# Designing a minibinder against a Prochlorococcus phosphatase

The site on mannosyl-3-phosphoglycerate phosphatase from Prochlorococcus posed a problem of mixed chemistry. Its helices and loops placed nonpolar side chains, which shed water readily, beside charged and amide groups, which are costly to bury without a partner. A 78-residue minibinder had to accommodate both. All structures and binding effects described here were model predictions, not experimental findings.

Target sequence: MIDFSSLWVVSDVDGTLMDHSYDLTPAKETIKLLQELSIPVILCTSKTAAEVKVIRKELNLTDPYIVENGAAIHGETLKRVNGEIILGEKYEILENILISISNEINYNLQPLNNISDQEATELTGLKGHSLDLMRDRHWSMPFLNPPENKEEEINICCKRFGVEIFRGNRMSHMLSINSNKGKAINALKNYSNNPNIKIIGLGDSPNDLPLLLNSDYKIVIPGPGGPNLKLIEKLNEYSFTLATDPNGYGWKSEINKLINNLVLNKR

Starting binder: QSPGPIGDLSDEDLLFAENLFEAIVENADELTADDDDEEEKKAFLADFRGKKERVLAYRNGEDSESAEEIYEKYKALQ

The two are predicted to dock like this:
Amino acid sequence: MIDFSSLWVVSDVDGTLMDHSYDLTPAKETIKLLQELSIPVILCTSKTAAEVKVIRKELNLTDPYIVENGAAIHGETLKRVNGEIILGEKYEILENILISISNEINYNLQPLNNISDQEATELTGLKGHSLDLMRDRHWSMPFLNPPENKEEEINICCKRFGVEIFRGNRMSHMLSINSNKGKAINALKNYSNNPNIKIIGLGDSPNDLPLLLNSDYKIVIPGPGGPNLKLIEKLNEYSFTLATDPNGYGWKSEINKLINNLVLNKR
Amino acid sequence: QSPGPIGDLSDEDLLFAENLFEAIVENADELTADDDDEEEKKAFLADFRGKKERVLAYRNGEDSESAEEIYEKYKALQ
């Protein structure tokens, strides 16, 4: 028997589920259909739990959610673990590591929480309360993108400290090597004790590579100007789908197409 | 605060949902082929038939129609 509840939609948010204008309308309609099918919709994002709670309320989502690039998993249904699974390292420890790396490379790796509200708004597009929710961070360290010629030097230091850097479109994130979006998906799958889970993964940027590599169906969502070419390059040896429409419209159309194909091509 | 029932979907999305549920119903034998439990197969089919009928009611605006309104509507279409 086909079991739609074992088919998980696991999706990044920014640049994937919604555009920079935060329009959730196309995704919201598809989510209602997914809920009728009992298909879980699991957000898997760089955003904080505080940020994701607002989005989940808007979308009426009740499934578990993965925050801070996979450093933490939350959900009321995670009763055996009091609603959360922590894979990441404490923000304060990550901050000290970032300072140590900055000293070793003789370059100031600037935490996002150390820049002005105006600078943060220009970088993220968030202001006021939304910016406060983004700054309420516990298990990951966002910082301003370093020059590309510093990346190898940073990566060498990261290995010694047991951390990893994920470069995004707007900023970089440092996390414990014990956490990423893929490891979080696997932790959630293990929690479920269901060996039949299939993941529909949707993402738009290189920090989604762990999510996509741990997905049975890999969907890349382009921006208005096309897909992230670094992500496409890293997926070169894998089967994946590039959506034709950006953001929520591509999200909707590719999920609808995939589910329809699963129903018609049951093999 | 809830997004509401699927009745809030556009006509295009309600049509997609109806066609998807119909495809599930039409292919139920293949979709349940690995299941030996006949009661679970019947429940699966009944569930998706119900979902299809609910979507059809939303598309036709029948969510709060009286029995008399429904009867007259379908009688007139004959």
């Amino acid at each position: 028997m086909i079991d739609f509840s074992s088919l998980w939609v696991v999706s990044d948010v920014d640049g994937t589920l919604m555009d920079h204008s935060y329009d959730l309308t196309p995704a919201k309609e598809t989510i209602k259909l997914l809920q009728e099918l009992s298909i879980p919709v699991i957000l898997c994002t760089s955003k904080t739990a505080a940020e994701v709670k607002v989005i989940r309320k808007e979308l009426n989502l009740t499934d578990p959610y993965i925050v801070e690039n996979g450093a933490a998993i939350h959900g009321e249904t995670l009763k055996r673990v009091n609603g959360e699974i922590i894979l990441g390292e404490k923000y304060e420890i990550l901050e000290n590591i970032l300072i140590s790396i900055s000293n070793e490379i003789n370059y100031n790796l600037q935490p996002l929480n150390n820049i002005s509200d105006q600078e943060a708004t220009e970088l993220t597009g968030l202001k006021g309360h939304s910016l406060d929710l983004m700054r309420d961070r516990h298990w990951s360290m966002p910082f301003l993108n370093p020059p590309e010629n510093k990346e190898e030097e940073i990566n060498i230091c990261c290995k010694r400290f047991g951390v990893e850097i994920f470069r995004g479109n707007r900023m970089s994130h440092m996390l414990s090597i014990n956490s990423n979006k893929g490891k979080a998906i696997n932790a959630l799958k293990n929690y479920s004790n269901n060996p039949n889970i299939k993941i529909i993964g949707l993402g738009d940027s290189p920090n989604d590579l762990p999510l996509l590599l741990n997905s049975d169906y890999k969907i890349v969502i382009p921006g208005p100007g096309g897909p992230n070419l670094k992500l496409i390059e890293k997926l070169n040896e894998y089967s994946f789908t590039l959506a034709t429409d950006p953001n929520g419209y591509g999200w909707k159309s590719e999920i609808n197409k995939l589910i329809n194909n699963l129903v018609l091509n049951k093999r | 605060q809830s997004p509401g029932p699927i009745g809030d979907l556009s006509d295009e999305d309600l049509l997609f949902a109806e066609n998807l549920f119909e495809a599930i119903v039409e292919n139920a034998d293949e979709l349940t082929a690995d299941d030996d439990d006949e009661e679970e197969k019947k429940a699966f089919l009944a569930d998706f038939r119900g979902k299809k009928e609910r979507v059809l009611a939303y598309r036709n605006g029948e969510d709060s129609e009286s029995a008399e309104e429904i009867y007259e509507k379908y009688k007139a279409l004959q």

Each mutant was made from the best design so far and compared with it. All edits were to the binder.

## G4L+P5K

The binder's loop residues G4 and P5 only grazed target K32. Replacing both was predicted to diminish binding. The mutant could not be placed reliably on the target, so its contacts could not explain the loss, and the pair was dropped.

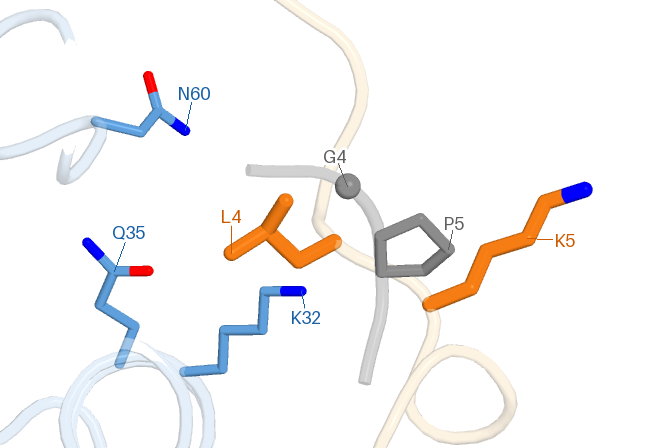
G4L+P5K is overlaid near target K32, Q35 and N60, with old side chains in gray, new ones in orange and target residues in blue. Dashes in these pictures mark polar contacts in a single prediction; some don't hold up in repeat predictions, and the text doesn't count them.

## D34V+D35T

In another binder loop, D34 brushed target M1 and D35 rested against it. With both edits, predicted affinity increased greatly, and this mutant became the best design so far. V34 packed against M1 while T35 made no lasting contact, although binder L9, L31 and F44 each lost a contact. Valine plausibly suited methionine better than a carboxylate did, but the two edits shared the credit.

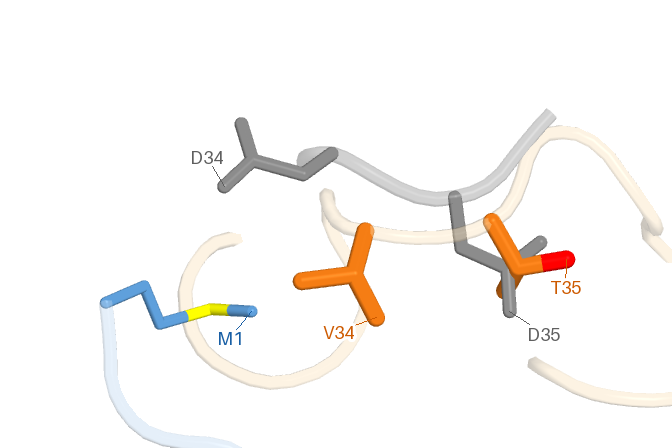
D34V+D35T is overlaid beside target M1.

## K51E

K51, in the binder's second helix, hydrogen-bonded to the backbone of target E36. The charge reversal was predicted to diminish binding sharply and was discarded. No dependable pose emerged. Glutamate probably failed because it could not donate that bond and would bring negative charge toward an acidic residue.

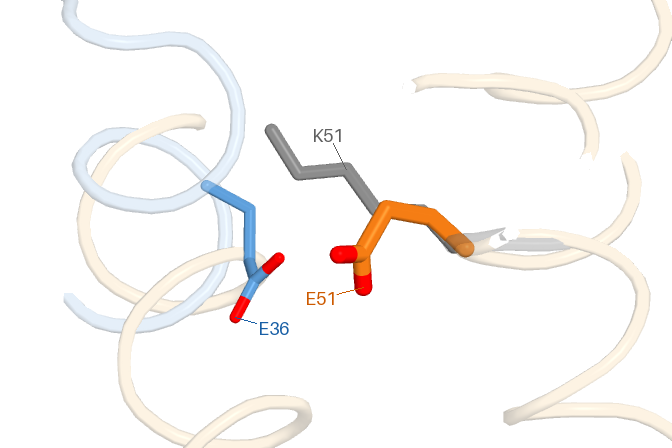
K51E is overlaid next to target E36.

## I6A

The binder's loop residue I6 lay against target E36. Predicted affinity decreased greatly with alanine, so isoleucine stayed. The mutant's placement was uncertain, but a methyl group was presumably too small to cover the carbon portion of the glutamate side chain.

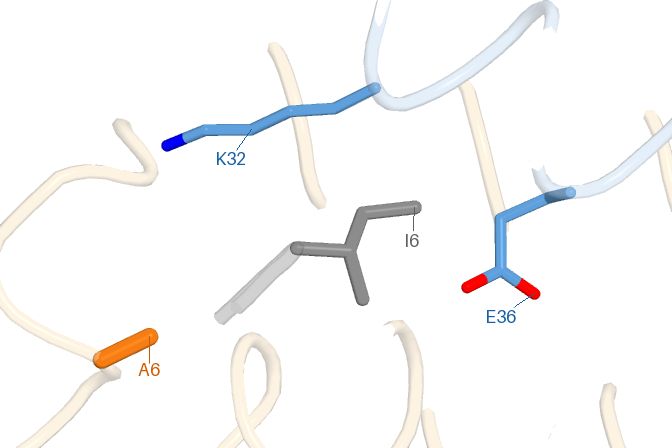
I6A is overlaid near target K32 and E36.

## G4R+D13Q

Binder G4 made only glancing contact with target K32. D13, in the first helix, formed a salt bridge with target K252 but sat near the like charge of target E29. The pair left predicted affinity essentially unchanged and was not kept. R4 leaned on target N60, while Q13 packed against E29 and hydrogen-bonded to target N256. Binder S10 also gained hydrogen bonds to E29. These gains may have offset the lost salt bridge.

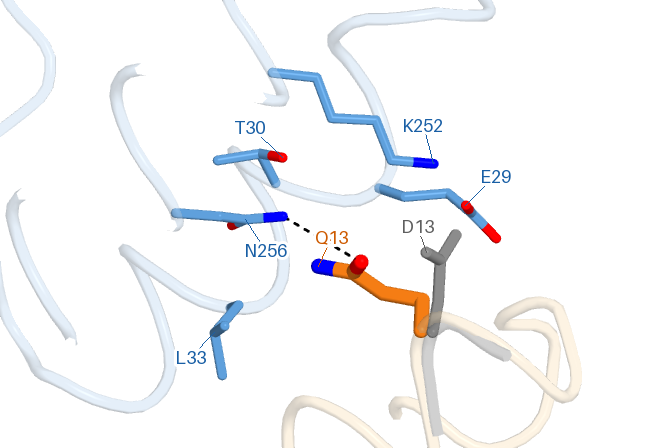
D13Q is shown among target E29, T30, L33, K252 and N256.

## I24L

I24, in the binder's first helix, nestled against target F4 and V263. Its isomer leucine was predicted to diminish binding greatly and was rejected. No trustworthy pose was obtained. Since size and hydrophobicity were conserved, the fit probably depended on where the side chain branched.

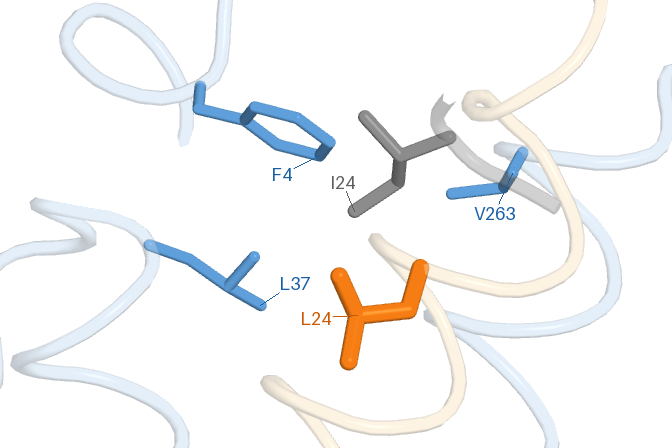
I24L is overlaid beside target F4, L37 and V263.

## F16S

On the same binder helix, F16 covered target L33, N256 and N260. Serine caused a large decrease in predicted affinity, and phenylalanine was retained. The mutant's position remained unresolved, but a small polar group would likely leave bare the surface that the ring had buried.

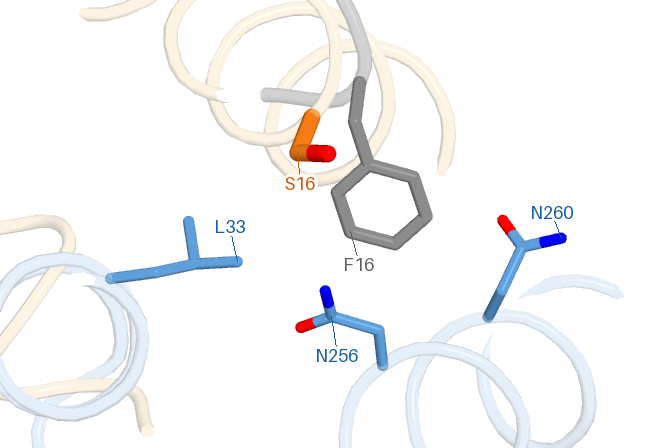
F16S is overlaid near target L33, N256 and N260.

## F16D+E30Q

This mutant again replaced the ring lying over target L33, N256 and N260, and also altered binder E30, a first-helix residue hydrogen-bonded to target N265. Predicted affinity decreased steeply, and neither edit was kept. No reliable complex was modelled. Given the serine result, losing the ring could have sufficed, leaving the effect of E30Q unknown.

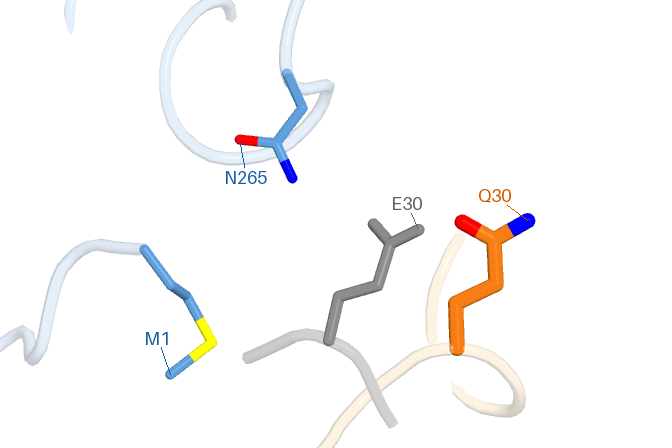
E30Q is overlaid beside target M1 and N265.

## L31S

L31, late in the binder's first helix, packed against target M1. Serine was predicted to diminish binding severely and was set aside. The model found no convincing placement, and the likely cost was the loss of a well-fitted nonpolar partner for methionine.

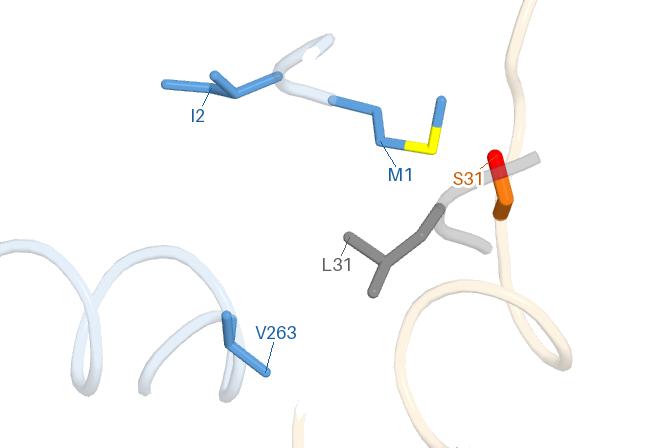
L31S is overlaid near target M1, I2 and V263.

## T32Y+F48L

Binder T32, in the first helix, scarcely reached target M1, whereas F48, in the second, contacted target F4 and L37. Together the edits greatly decreased predicted affinity and were abandoned. The pose became uncertain. Tyrosine may have crowded M1, or leucine may have covered less nonpolar surface than the ring.

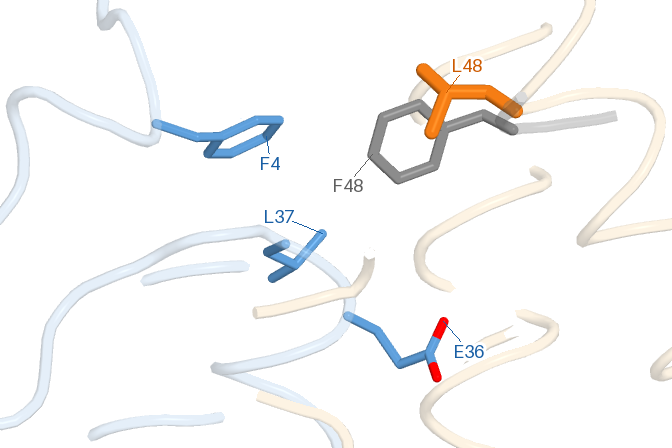
F48L is overlaid near target F4, E36 and L37.

## I24W+L31F

Aromatic rings replaced binder I24, which met target F4 and V263, and L31, which met target M1. A large decrease in predicted affinity followed, so both original residues remained. There was no credible pose to inspect. The rings may have been too bulky, although neither could be blamed individually.

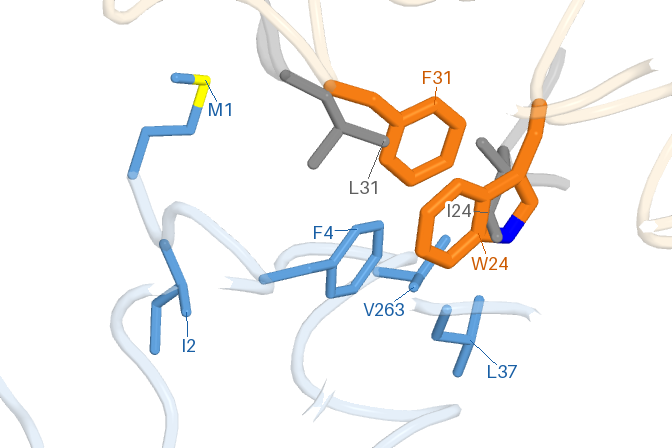
I24W+L31F is overlaid among target M1, I2, F4, L37 and V263.

## L20F+I24M

Binder L20 sat against target L33, I259 and V263, one helical turn from I24 and its contacts with target F4 and V263. This pair was predicted to diminish binding drastically and was not adopted. Its placement was unreliable. Both replacements were nonpolar, suggesting again that this patch required a particular shape.

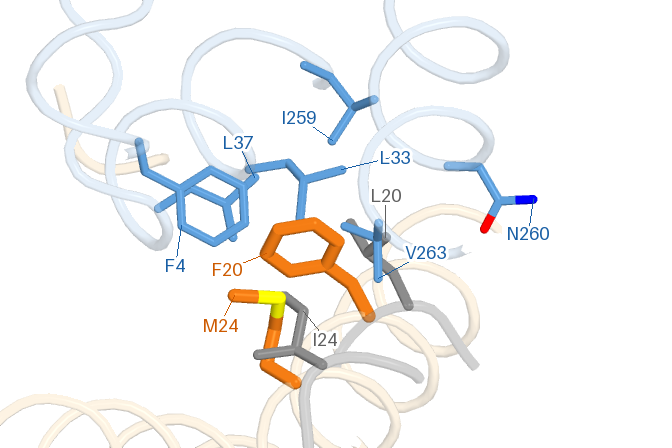
L20F+I24M is overlaid among target F4, L33, L37, I259, N260 and V263.

## G4L

Binder G4, with its marginal contact to target K32, was now changed alone. Leucine was predicted to boost binding, and the mutant became the best design so far. L4 packed against target K28, K32, L59 and N60 and made a backbone hydrogen bond to target Q35. Binder Q1 and S2 also engaged N60, and L9 regained target K32. Leucine apparently filled space that glycine left empty, reaching more residues than arginine had. This cast suspicion on P5K in the first mutant, although that mutant also lacked D34V+D35T.

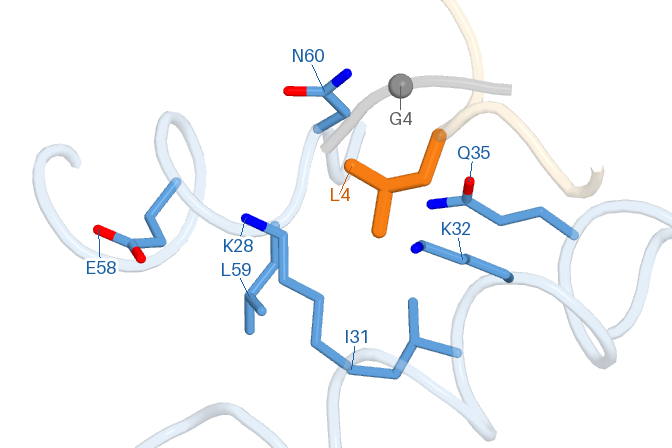
G4L is overlaid among target K28, I31, K32, Q35, E58, L59 and N60.

## Q1N+V34D

The binder's terminal Q1 packed against and hydrogen-bonded to target N60, while loop residue V34 now rested on target D3. Predicted affinity decreased greatly, and the pair was discarded. N1 merely skimmed target T62, and D34 hydrogen-bonded to the backbone of target M1. Contacts nearby rearranged, and binder K51 lost its bond to target E36. Asparagine may have been too short to hold N60, and the restored aspartate may have been repelled by D3.

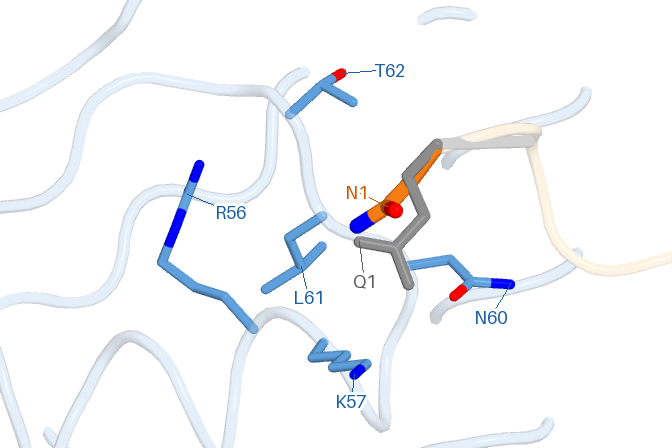
Q1N is shown near target R56, K57, N60, L61 and T62.

## P5K+L77K

Binder P5 lightly touched target K32, and L77, in the terminal loop, had no persistent target contact. The two lysines were predicted to diminish binding and were not kept. Neither gained a contact, while binder L4 lost its hold on target Q35 and L59. Proline may have held the loop in shape for L4. That would fit both mutants containing P5K, though it was never tested alone.

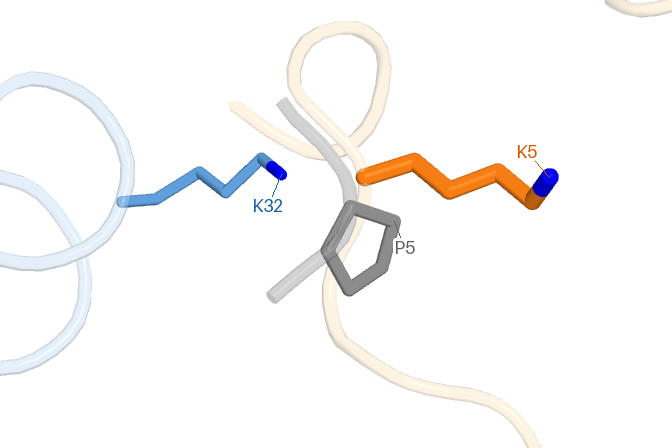
P5K is shown beside target K32.

## D13S

Binder D13 still lay between an attractive target K252 and a repulsive target E29. Serine made no appreciable difference to predicted affinity, so aspartate stayed. S13 hydrogen-bonded to both residues and binder S10 bonded to E29, but Q1, S2 and L4 lost some contacts. As with glutamine, relief of repulsion and new hydrogen bonds may have balanced the missing salt bridge.

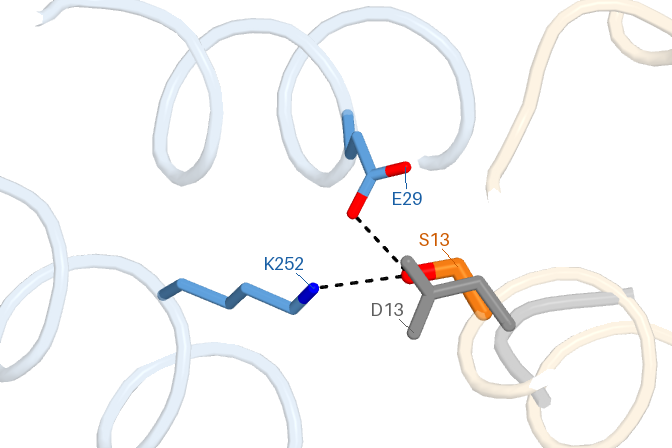
D13S is shown with target E29 and K252.

## The resulting design

The best design overall carried G4L+D34V+D35T. Its interface was modelled with confidence, and its predicted affinity was far higher than that of the starting binder.

Final binder: QSPLPIGDLSDEDLLFAENLFEAIVENADELTAVTDDEEEKKAFLADFRGKKERVLAYRNGEDSESAEEIYEKYKALQ

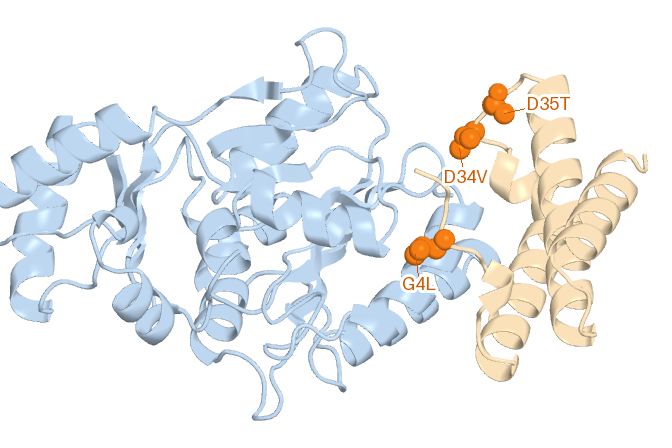
The whole final complex is shown with the target in pale blue, the binder in pale orange and side chains that differ from the start as orange spheres.

## What this target wanted from a binder

The predictions favored a closely fitted nonpolar core: binder F16 over target L33, N256 and N260, I24 against target F4 and V263, and L31 against target M1. Binder L20, F21, F44 and F48 extended this surface, although none was tested alone. Around target E36, they favored a sizeable aliphatic side chain at binder position 6 and a positive hydrogen-bond donor at 51.

Predicted gains came in the loops, from leucine at binder position 4 and from valine and threonine together at 34 and 35. Position 13 tolerated neutral polar residues, and paired edits gave tentative support for keeping Q1 and P5. The predictions argued against small polar residues in the core, reshaping I24 even conservatively, and placing an acid at 51 or, less certainly, at 34.